# A nanobody against the sporulation protein YqfC

A strand-borne tyrosine, contacted by two nanobody loops at once, marks this site on YqfC, a sporulation protein from Bacillota. All structures and binding effects described here are computed, and none is measured.

Target sequence (possibly a single domain): MNREQIKEKMVSAMDLPKDVIQNASVITILGRNELCIENYRGIIEYTDTLIRVQTRAGQIRIQGKRLRIQYYTNDEMKVTGALSSLEFTEGRNPG

Starting nanobody: QVQLQESGGGLVQPGGSLRLSCAASGTDQPPLLLGWYRQAPGKERELVASITIDGNTKYAESVEGRFTISRDNVKNTLYLQMNSLKPEDTAMYYCRDIVRRSWGQGTQVTVSS

Structure prediction before any mutation:
């Protein structure tokens, strides 16, 4: 089952409001070494220990070691490295 | 492969100004994070300023208040406005796609009386 099929089943089963679906980012984590983010807007900070990603719903804070954005498109990015934590914060970047 | 081409370097007197440009090509997606680096003779290459696709900027302390980084996502071009130039700013200036780790060829800035 690919990521699109998984999202469709989750949305259907959860009966989520349309505005939550339209603002949602999808994060897929493989073990502790790969993380893919879909529906992101940009990045706020990028170092080998901290990647902060801007989304419509807030910021995603990725901490770890040897972090890299391996590739990205307009719709998704793939982060690799030794992942330590993933934190969701409400803050809009005021800047 | 993203390709980066700098321009706008030159010789200027102390207190003068220069505007550097960097044209990015060879990719359909605009770079998520662009930066200007510089390397003076005998020194390590250092980050001068960076800007995200959303316009979030960072500056080295030595240039803050004097340099302004900006980008045009339609033209896919990065800029560095350099004001109040000092002899210490003399260096080869490089454009970088930081996420893709690609470098331009560099443009020389020389500040001398």
């Amino acid at each position: 089952m690919n990521r699109e099929q998984i999202k469709e089943k989750m949305v259907s089963a959860m009966d989520l409001p349309k505005d939550v679906i339209q603002n949602a980012s999808v994060i897929t984590i493989l073990g502790r070494n790969e993380l893919c983010i879909e529906n992101y807007r940009g990045i706020i900070e990028y170092t080998d220990t901290l990647i902060r990603v801007q989304t419509r719903a807030g910021q995603i804070r990725i901490q770890g070691k040897r972090l890299r954005i391996q590739y990205y498109t307009n719709d998704e990015m793939k982060v690799t490295g030794a992942l330590s934590s993933l934190e969701f914060t409400e803050g809009r970047n005021p800047g | 492969q993203v390709q980066l081409q700098e321009s706008g370097g030159g010789l200027v007197q102390p207190g003068g100004s220069l505007r550097l440009s960097c044209a990015a090509s060879g990719t359909d997606q605009p770079p998520l994070l662009l930066g200007w680096y510089r390397q003076a003779p005998g020194k390590e290459r250092e980050l001068v300023a960076s800007i995200t696709i959303d316009g979030n900027t960072k500056y080295a302390e030595s240039v803050e208040g004097r340099f302004t980084i900006s980008r045009d996502n339609v033209k896919n071009t990065l800029y560095l406005q350099m004001n109040s130039l000092k002899p210490e700013d003399t260096a080869m200036y490089y454009c970088r796609d930081i996420v893709r780790r690609s470098w331009g060829q560099g443009t020389q800035v020389t500040v001398s009386s």

Numbering is sequential along each chain and follows no antibody scheme. The tyrosine is target Tyr72, initially contacted by CDR1 and CDR3, while CDR2 lies against target Ile43 and Ile44. All mutations are in the binder, and each candidate is built on and compared with the baseline, the best design so far.

## 1. p.Leu32Ile + p.Leu33Ile

In CDR1, Leu32 packs against target Tyr40, Ile43 and Tyr72, with a backbone hydrogen bond to Tyr72. Leu33 rests on target Tyr46. This variant is predicted to bind far worse and is dropped. No reliable pose emerges. Branching next to the backbone may fit poorly here, though neither mutation can be singled out.

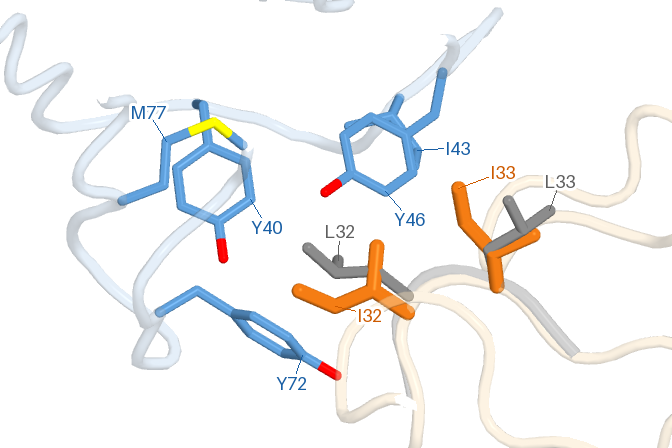
The p.Leu32Ile + p.Leu33Ile variant is laid onto the baseline pose near target Tyr40, Ile43, Tyr46 and Tyr72, with old side chains gray, new ones orange and target residues blue. Each close-up shows one of several predicted models, with close polar atoms joined by dashes; some don't hold up in repeat predictions, and the text doesn't count them.

## 2. p.Gln29Val + p.Asn56Val

Gln29 in CDR1 lies against target Thr73 and Asn74, and Asn56 in CDR2 hydrogen-bonds to target Asn93. The predicted consequence for complex formation is a gain, and both mutations enter the baseline.

Val29 adds target Tyr72 to its contacts. Val56 and binder Asp54 now pack on target Ile44, while binder Lys58 loses its salt bridge to target Glu45. Covering more nonpolar surface probably helps, but the credit belongs to the pair.

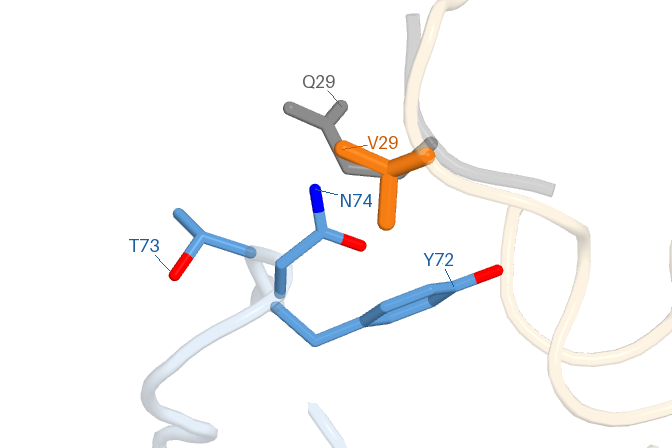
The p.Gln29Val mutation is shown with target Tyr72, Thr73 and Asn74.

## 3. p.Arg100Thr

Arg100 in CDR3 both packs against target Tyr72 and hydrogen-bonds to it. Incorporating threonine is expected to reduce affinity, so arginine stays. Thr100 makes no lasting contact, and binder Val29 leaves target Asn74. Threonine is probably too short to reach the tyrosine.

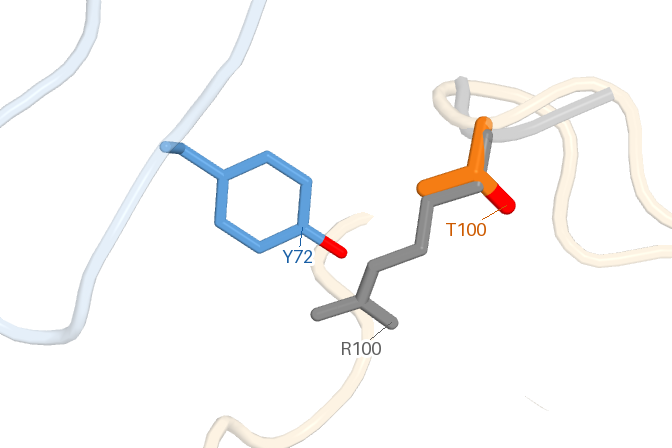
The p.Arg100Thr mutation is shown with target Tyr72.

## 4. p.Pro30Leu

Pro30 in CDR1 only grazes target Tyr72 and Asn74. With leucine, predicted binding deteriorates sharply, and the baseline stands. Leu30 just brushes Tyr72. Over in CDR2, Thr52 loses a hydrogen bond to the target Ile43 backbone, and Asp54 leaves target Gly42 and Ile44. Proline's rigid ring may hold CDR1 in a shape that seats the whole binder.

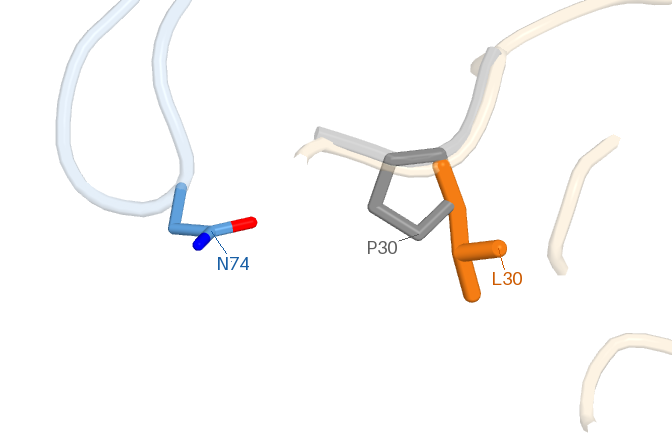
The p.Pro30Leu mutation is shown with target Asn74.

## 5. p.Ile53Asn

Ile53 in CDR2 sits loosely against target Arg41, Gly42 and Ile43. The mutation is a predicted gain for binding and joins the baseline. Asn53 hydrogen-bonds to the target backbone at Arg41 and Ile43, although binder Asp54 leaves Gly42. A short amide seems to satisfy backbone groups on this strand that a hydrocarbon side chain cannot.

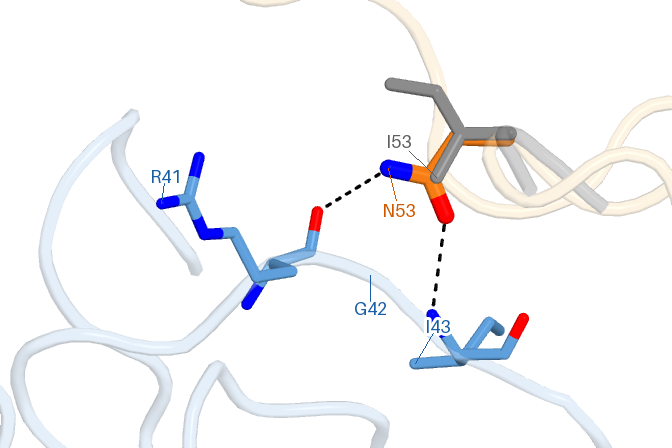
The p.Ile53Asn mutation is shown with target Arg41, Gly42 and Ile43.

## 6. p.Leu32Lys + p.Gly55Thr

Leu32 sits among target Tyr40, Ile43 and Tyr72, whereas Gly55 in CDR2 has no stable contact. The modelled interface is much weaker for this variant, which is set aside. It has no dependable pose. Burying a charge among nonpolar groups is a plausible cost, but losing glycine's flexibility could also contribute.

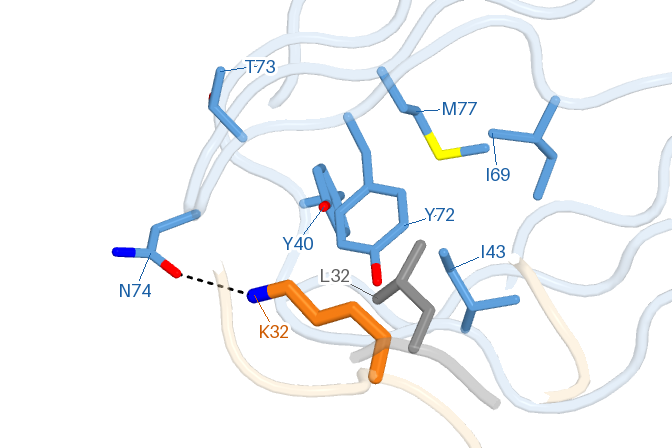
The p.Leu32Lys mutation is shown with target residues including Tyr40, Ile43 and Tyr72.

## 7. p.Leu32Phe

An aromatic ring replaces the leucine that touches target Tyr40, Ile43 and Tyr72. The computed effect on complex formation is a large loss, so Leu32 remains. Without a trustworthy pose, no contacts explain the result, but being hydrophobic appears insufficient here.

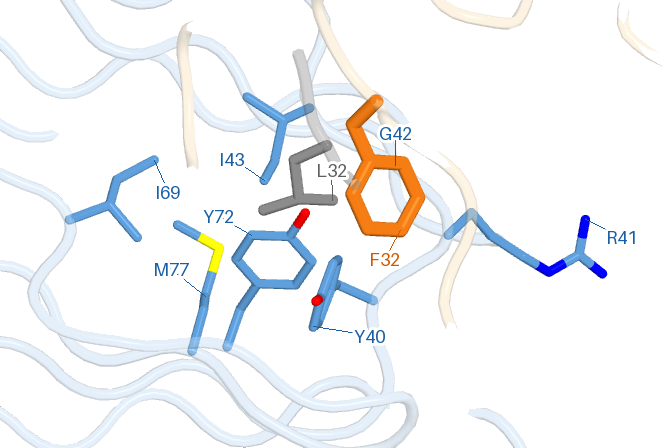
The p.Leu32Phe mutation is shown with target residues including Tyr40, Ile43, Tyr72 and Met77.

## 8. p.Leu32Ile

Leu32, still against target Tyr40, Ile43 and Tyr72, becomes its isomer, this time with Leu33 intact. Incorporating isoleucine is predicted to lower affinity, and it is not kept. Ile32 retains Ile43, Tyr72 and the backbone hydrogen bond but misses Tyr40. Size and hydrophobicity barely change, which points to side-chain shape.

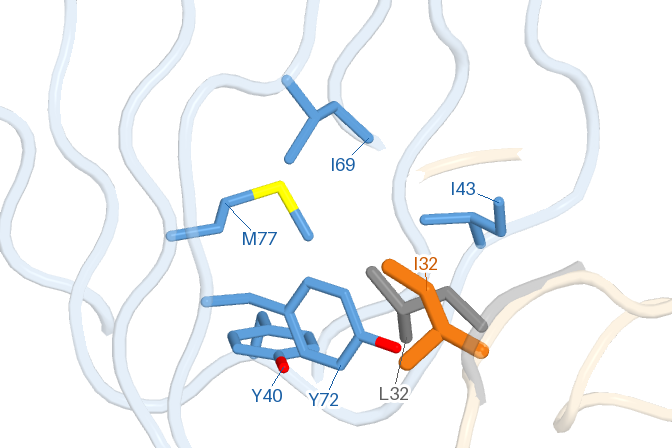
The p.Leu32Ile mutation is shown with target Tyr40, Ile43, Ile69, Tyr72 and Met77.

## 9. p.Leu32Thr + p.Arg101His

Leu32 packs into the target's Tyr40, Ile43 and Tyr72 cluster, and Arg101 in CDR3 lies against target Arg68 despite their like charges. Binding deteriorates severely in the prediction, and neither mutation is kept. No convincing pose is found. Small, polar threonine may fill leucine's place poorly, while histidine's share is unknown.

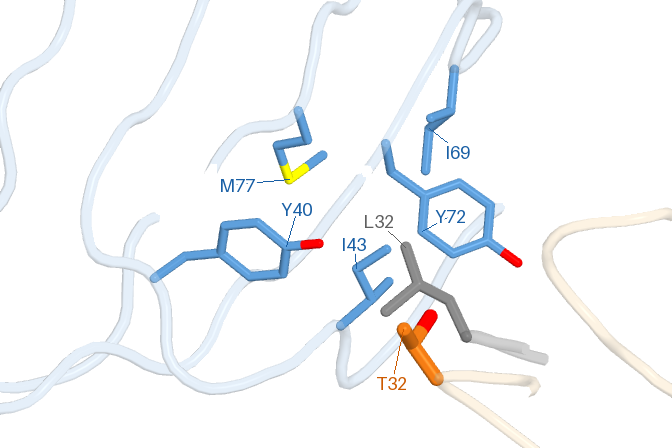
The p.Leu32Thr mutation is shown with target Tyr40, Ile43, Ile69, Tyr72 and Met77.

## 10. p.Gly55Arg

Gly55 in CDR2 has no regular partner on the target. The mutation is predicted to be roughly binding-neutral, and the baseline keeps glycine. Arg55 finds no partner either, so it probably faces solvent, where a long charged side chain is easily accommodated.

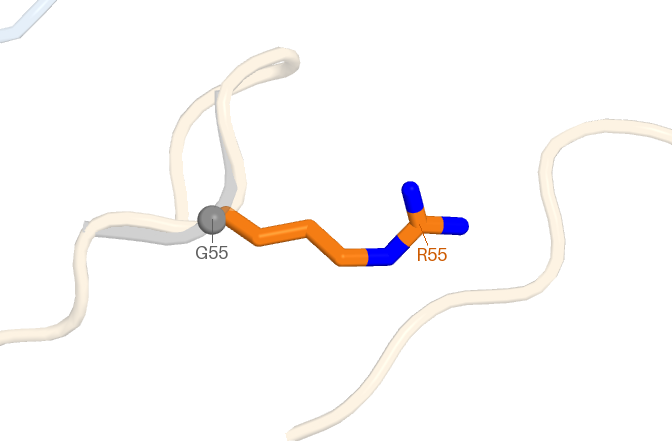
The p.Gly55Arg mutation is shown with no target residue close enough to draw.

## 11. p.Asn53Arg

Asn53 hydrogen-bonds to the backbone of target Arg41 and Ile43. The arginine variant is expected to bind far worse and is discarded. Its pose is uncertain. Arginine may be too long to reproduce those bonds, and it could bring positive charge near target Arg41.

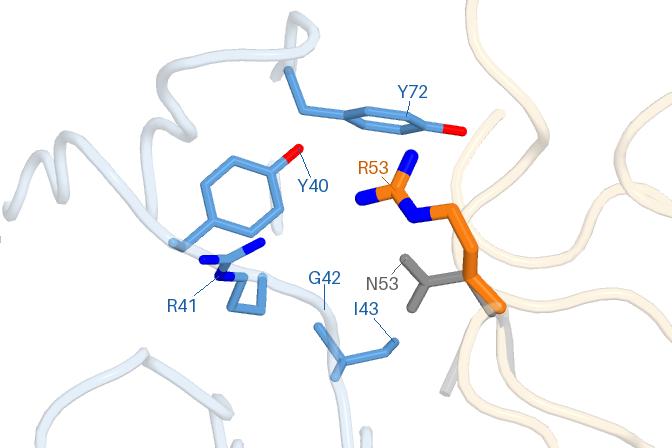
The p.Asn53Arg variant is laid onto the baseline pose near target Tyr40, Arg41, Gly42, Ile43 and Tyr72.

## 12. p.Thr52Ile

Thr52 in CDR2 packs on target Ile43 and Ile44 and hydrogen-bonds to the Ile43 backbone. The prediction for complex formation is a loss, so threonine stays.

Ile52 keeps only Ile44. Binder Leu32 also leaves target Tyr40, Asn53 loses its bond to target Arg41, and Val56 leaves target Ile44. Threonine's hydroxyl and compact size probably help align the loop with the strand.

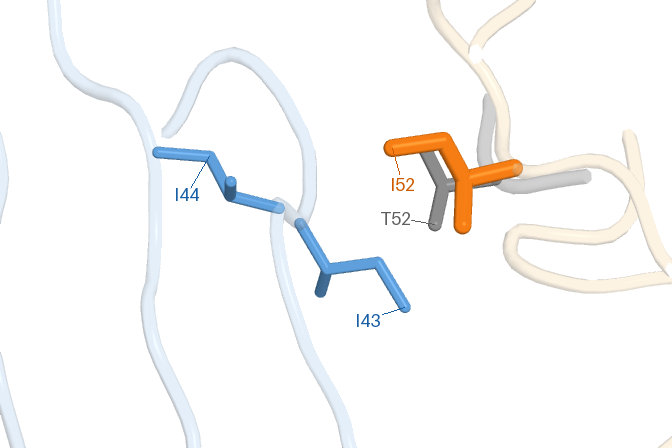
The p.Thr52Ile mutation is shown with target Ile43 and Ile44.

## 13. p.Pro30Met

Pro30 lightly touches target Tyr72 and Asn74. Introducing methionine reduces computed affinity, and the baseline is unchanged. Met30 and binder Asp28 form backbone hydrogen bonds to Asn74, while binder Val29 stops packing against it. As with leucine, losing proline's constraint may cost more than any new contact returns.

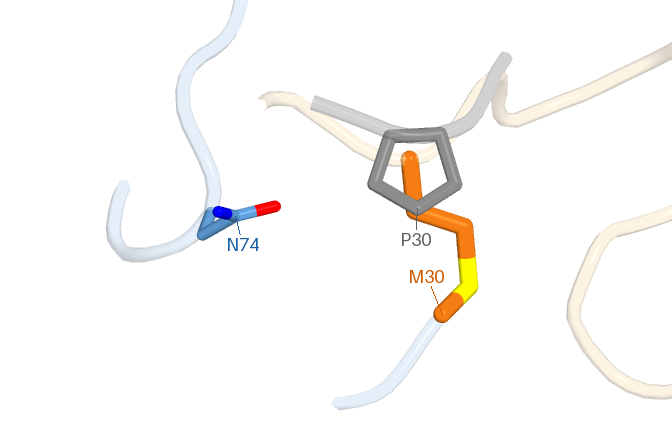
The p.Pro30Met mutation is shown with target Asn74.

## 14. p.Asp54Leu

Asp54 in CDR2 packs on target Ile44 and forms a salt bridge with target Arg92. Predicted binding improves, and leucine enters the baseline. Leu54 trades those contacts for packing on target Gly42, Ile43 and Gln54. Covering the strand with a nonpolar side chain is probably worth more than a salt bridge that must compete with water.

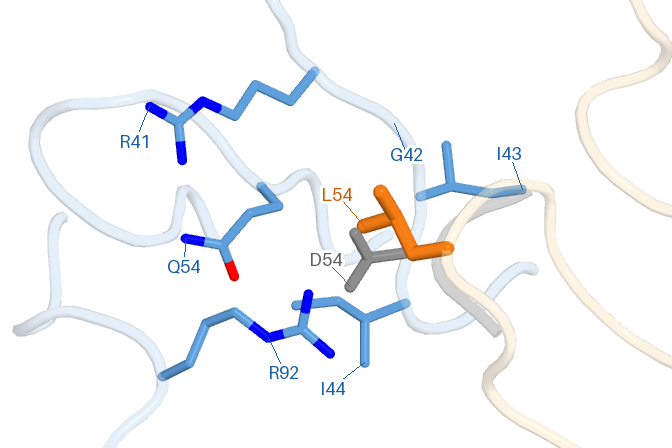
The p.Asp54Leu mutation is shown with target residues including Gly42, Ile43, Ile44, Gln54 and Arg92.

## 15. p.Leu32Gln

Leu32 contacts target Tyr40, Ile43 and Tyr72 and bonds to Tyr72 through its backbone. Glutamine is a modelled loss for binding and is not adopted. Gln32 preserves all those contacts, but binder Val29 leaves target Asn74, Thr52 leaves Ile44, and Leu54 leaves Ile43. A polar amide may be costly to bury here and may unsettle the surrounding fit.

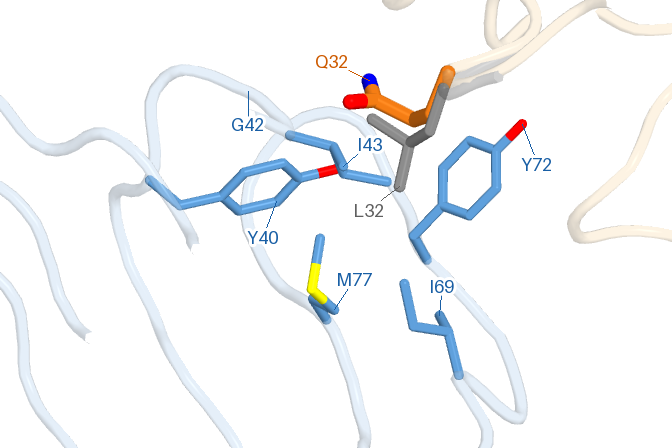
The p.Leu32Gln mutation is shown with target residues including Tyr40, Ile43 and Tyr72.

## 16. p.Leu32Phe + p.Arg101Leu

Leu32 lies against target Tyr40, Ile43 and Tyr72, and Arg101 against the like-charged target Arg68. This variant is predicted to bind worse, and the baseline holds.

Here Phe32 is accommodated, keeping leucine's contacts and adding target Ile69 and Met77. Leu101 only skims Arg68, and binder Val56 gains target Pro94. However, binder Arg100 loses its hydrogen bond to Tyr72, and Val29 leaves Asn74. The ring may displace its neighbors, but the mutations' effects cannot be separated. The baseline has also changed since candidate 7, so the milder loss cannot be credited to Leu101.

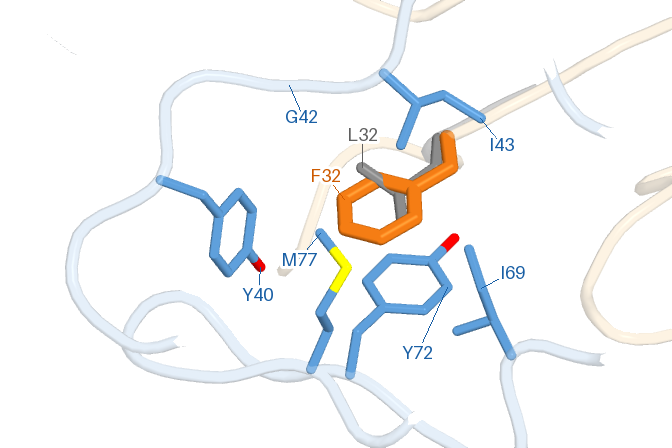
The p.Leu32Phe mutation is shown with target residues including Tyr40, Ile43, Ile69, Tyr72 and Met77.

## The best design

Candidate 14 is the best overall, carrying p.Gln29Val + p.Ile53Asn + p.Asp54Leu + p.Asn56Val. It is predicted to bind far better than the starting nanobody, with a confidently modelled interface in which the salt bridge from binder Lys58 to target Glu45 is present again.

Final sequence: QVQLQESGGGLVQPGGSLRLSCAASGTDVPPLLLGWYRQAPGKERELVASITNLGVTKYAESVEGRFTISRDNVKNTLYLQMNSLKPEDTAMYYCRDIVRRSWGQGTQVTVSS

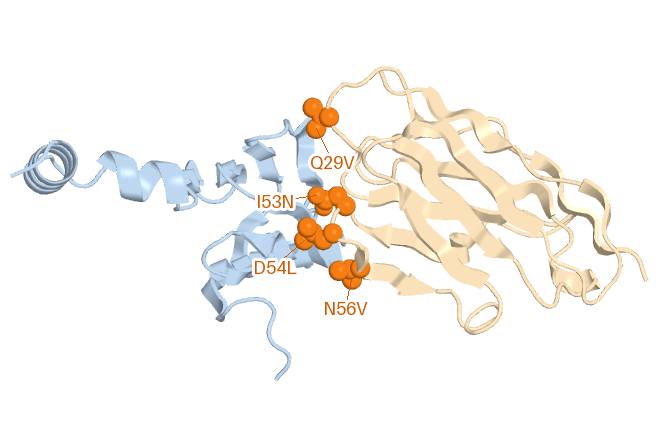
The whole final complex is shown with the target pale blue, the binder pale orange and side chains that differ from the start as orange spheres.

## What YqfC wants from a binder

Around target Tyr72, the predictions favor leucine at binder position 32, where it also reaches Tyr40 and Ile43. Every candidate that replaces it fares worse. They also favor the long, hydrogen-bonding Arg100 and the rigid Pro30. Binder Leu33 and Val99 cover target Tyr46, though neither is tested alone.

Along the target strand from Arg41 to Ile44, the predictions favor small polar side chains, Thr52 and Asn53, bonding to the backbone, with nonpolar Leu54 packing alongside. Val56 on this strand and Val29 near Tyr72 are supported as a pair. Position 55 tolerates arginine without benefit.

The changes to avoid, by these predictions, are polar, beta-branched or aromatic residues at 32, loss of proline at 30, a short side chain at 100, and bulkier replacements for the hydrogen-bonding residues at 52 and 53.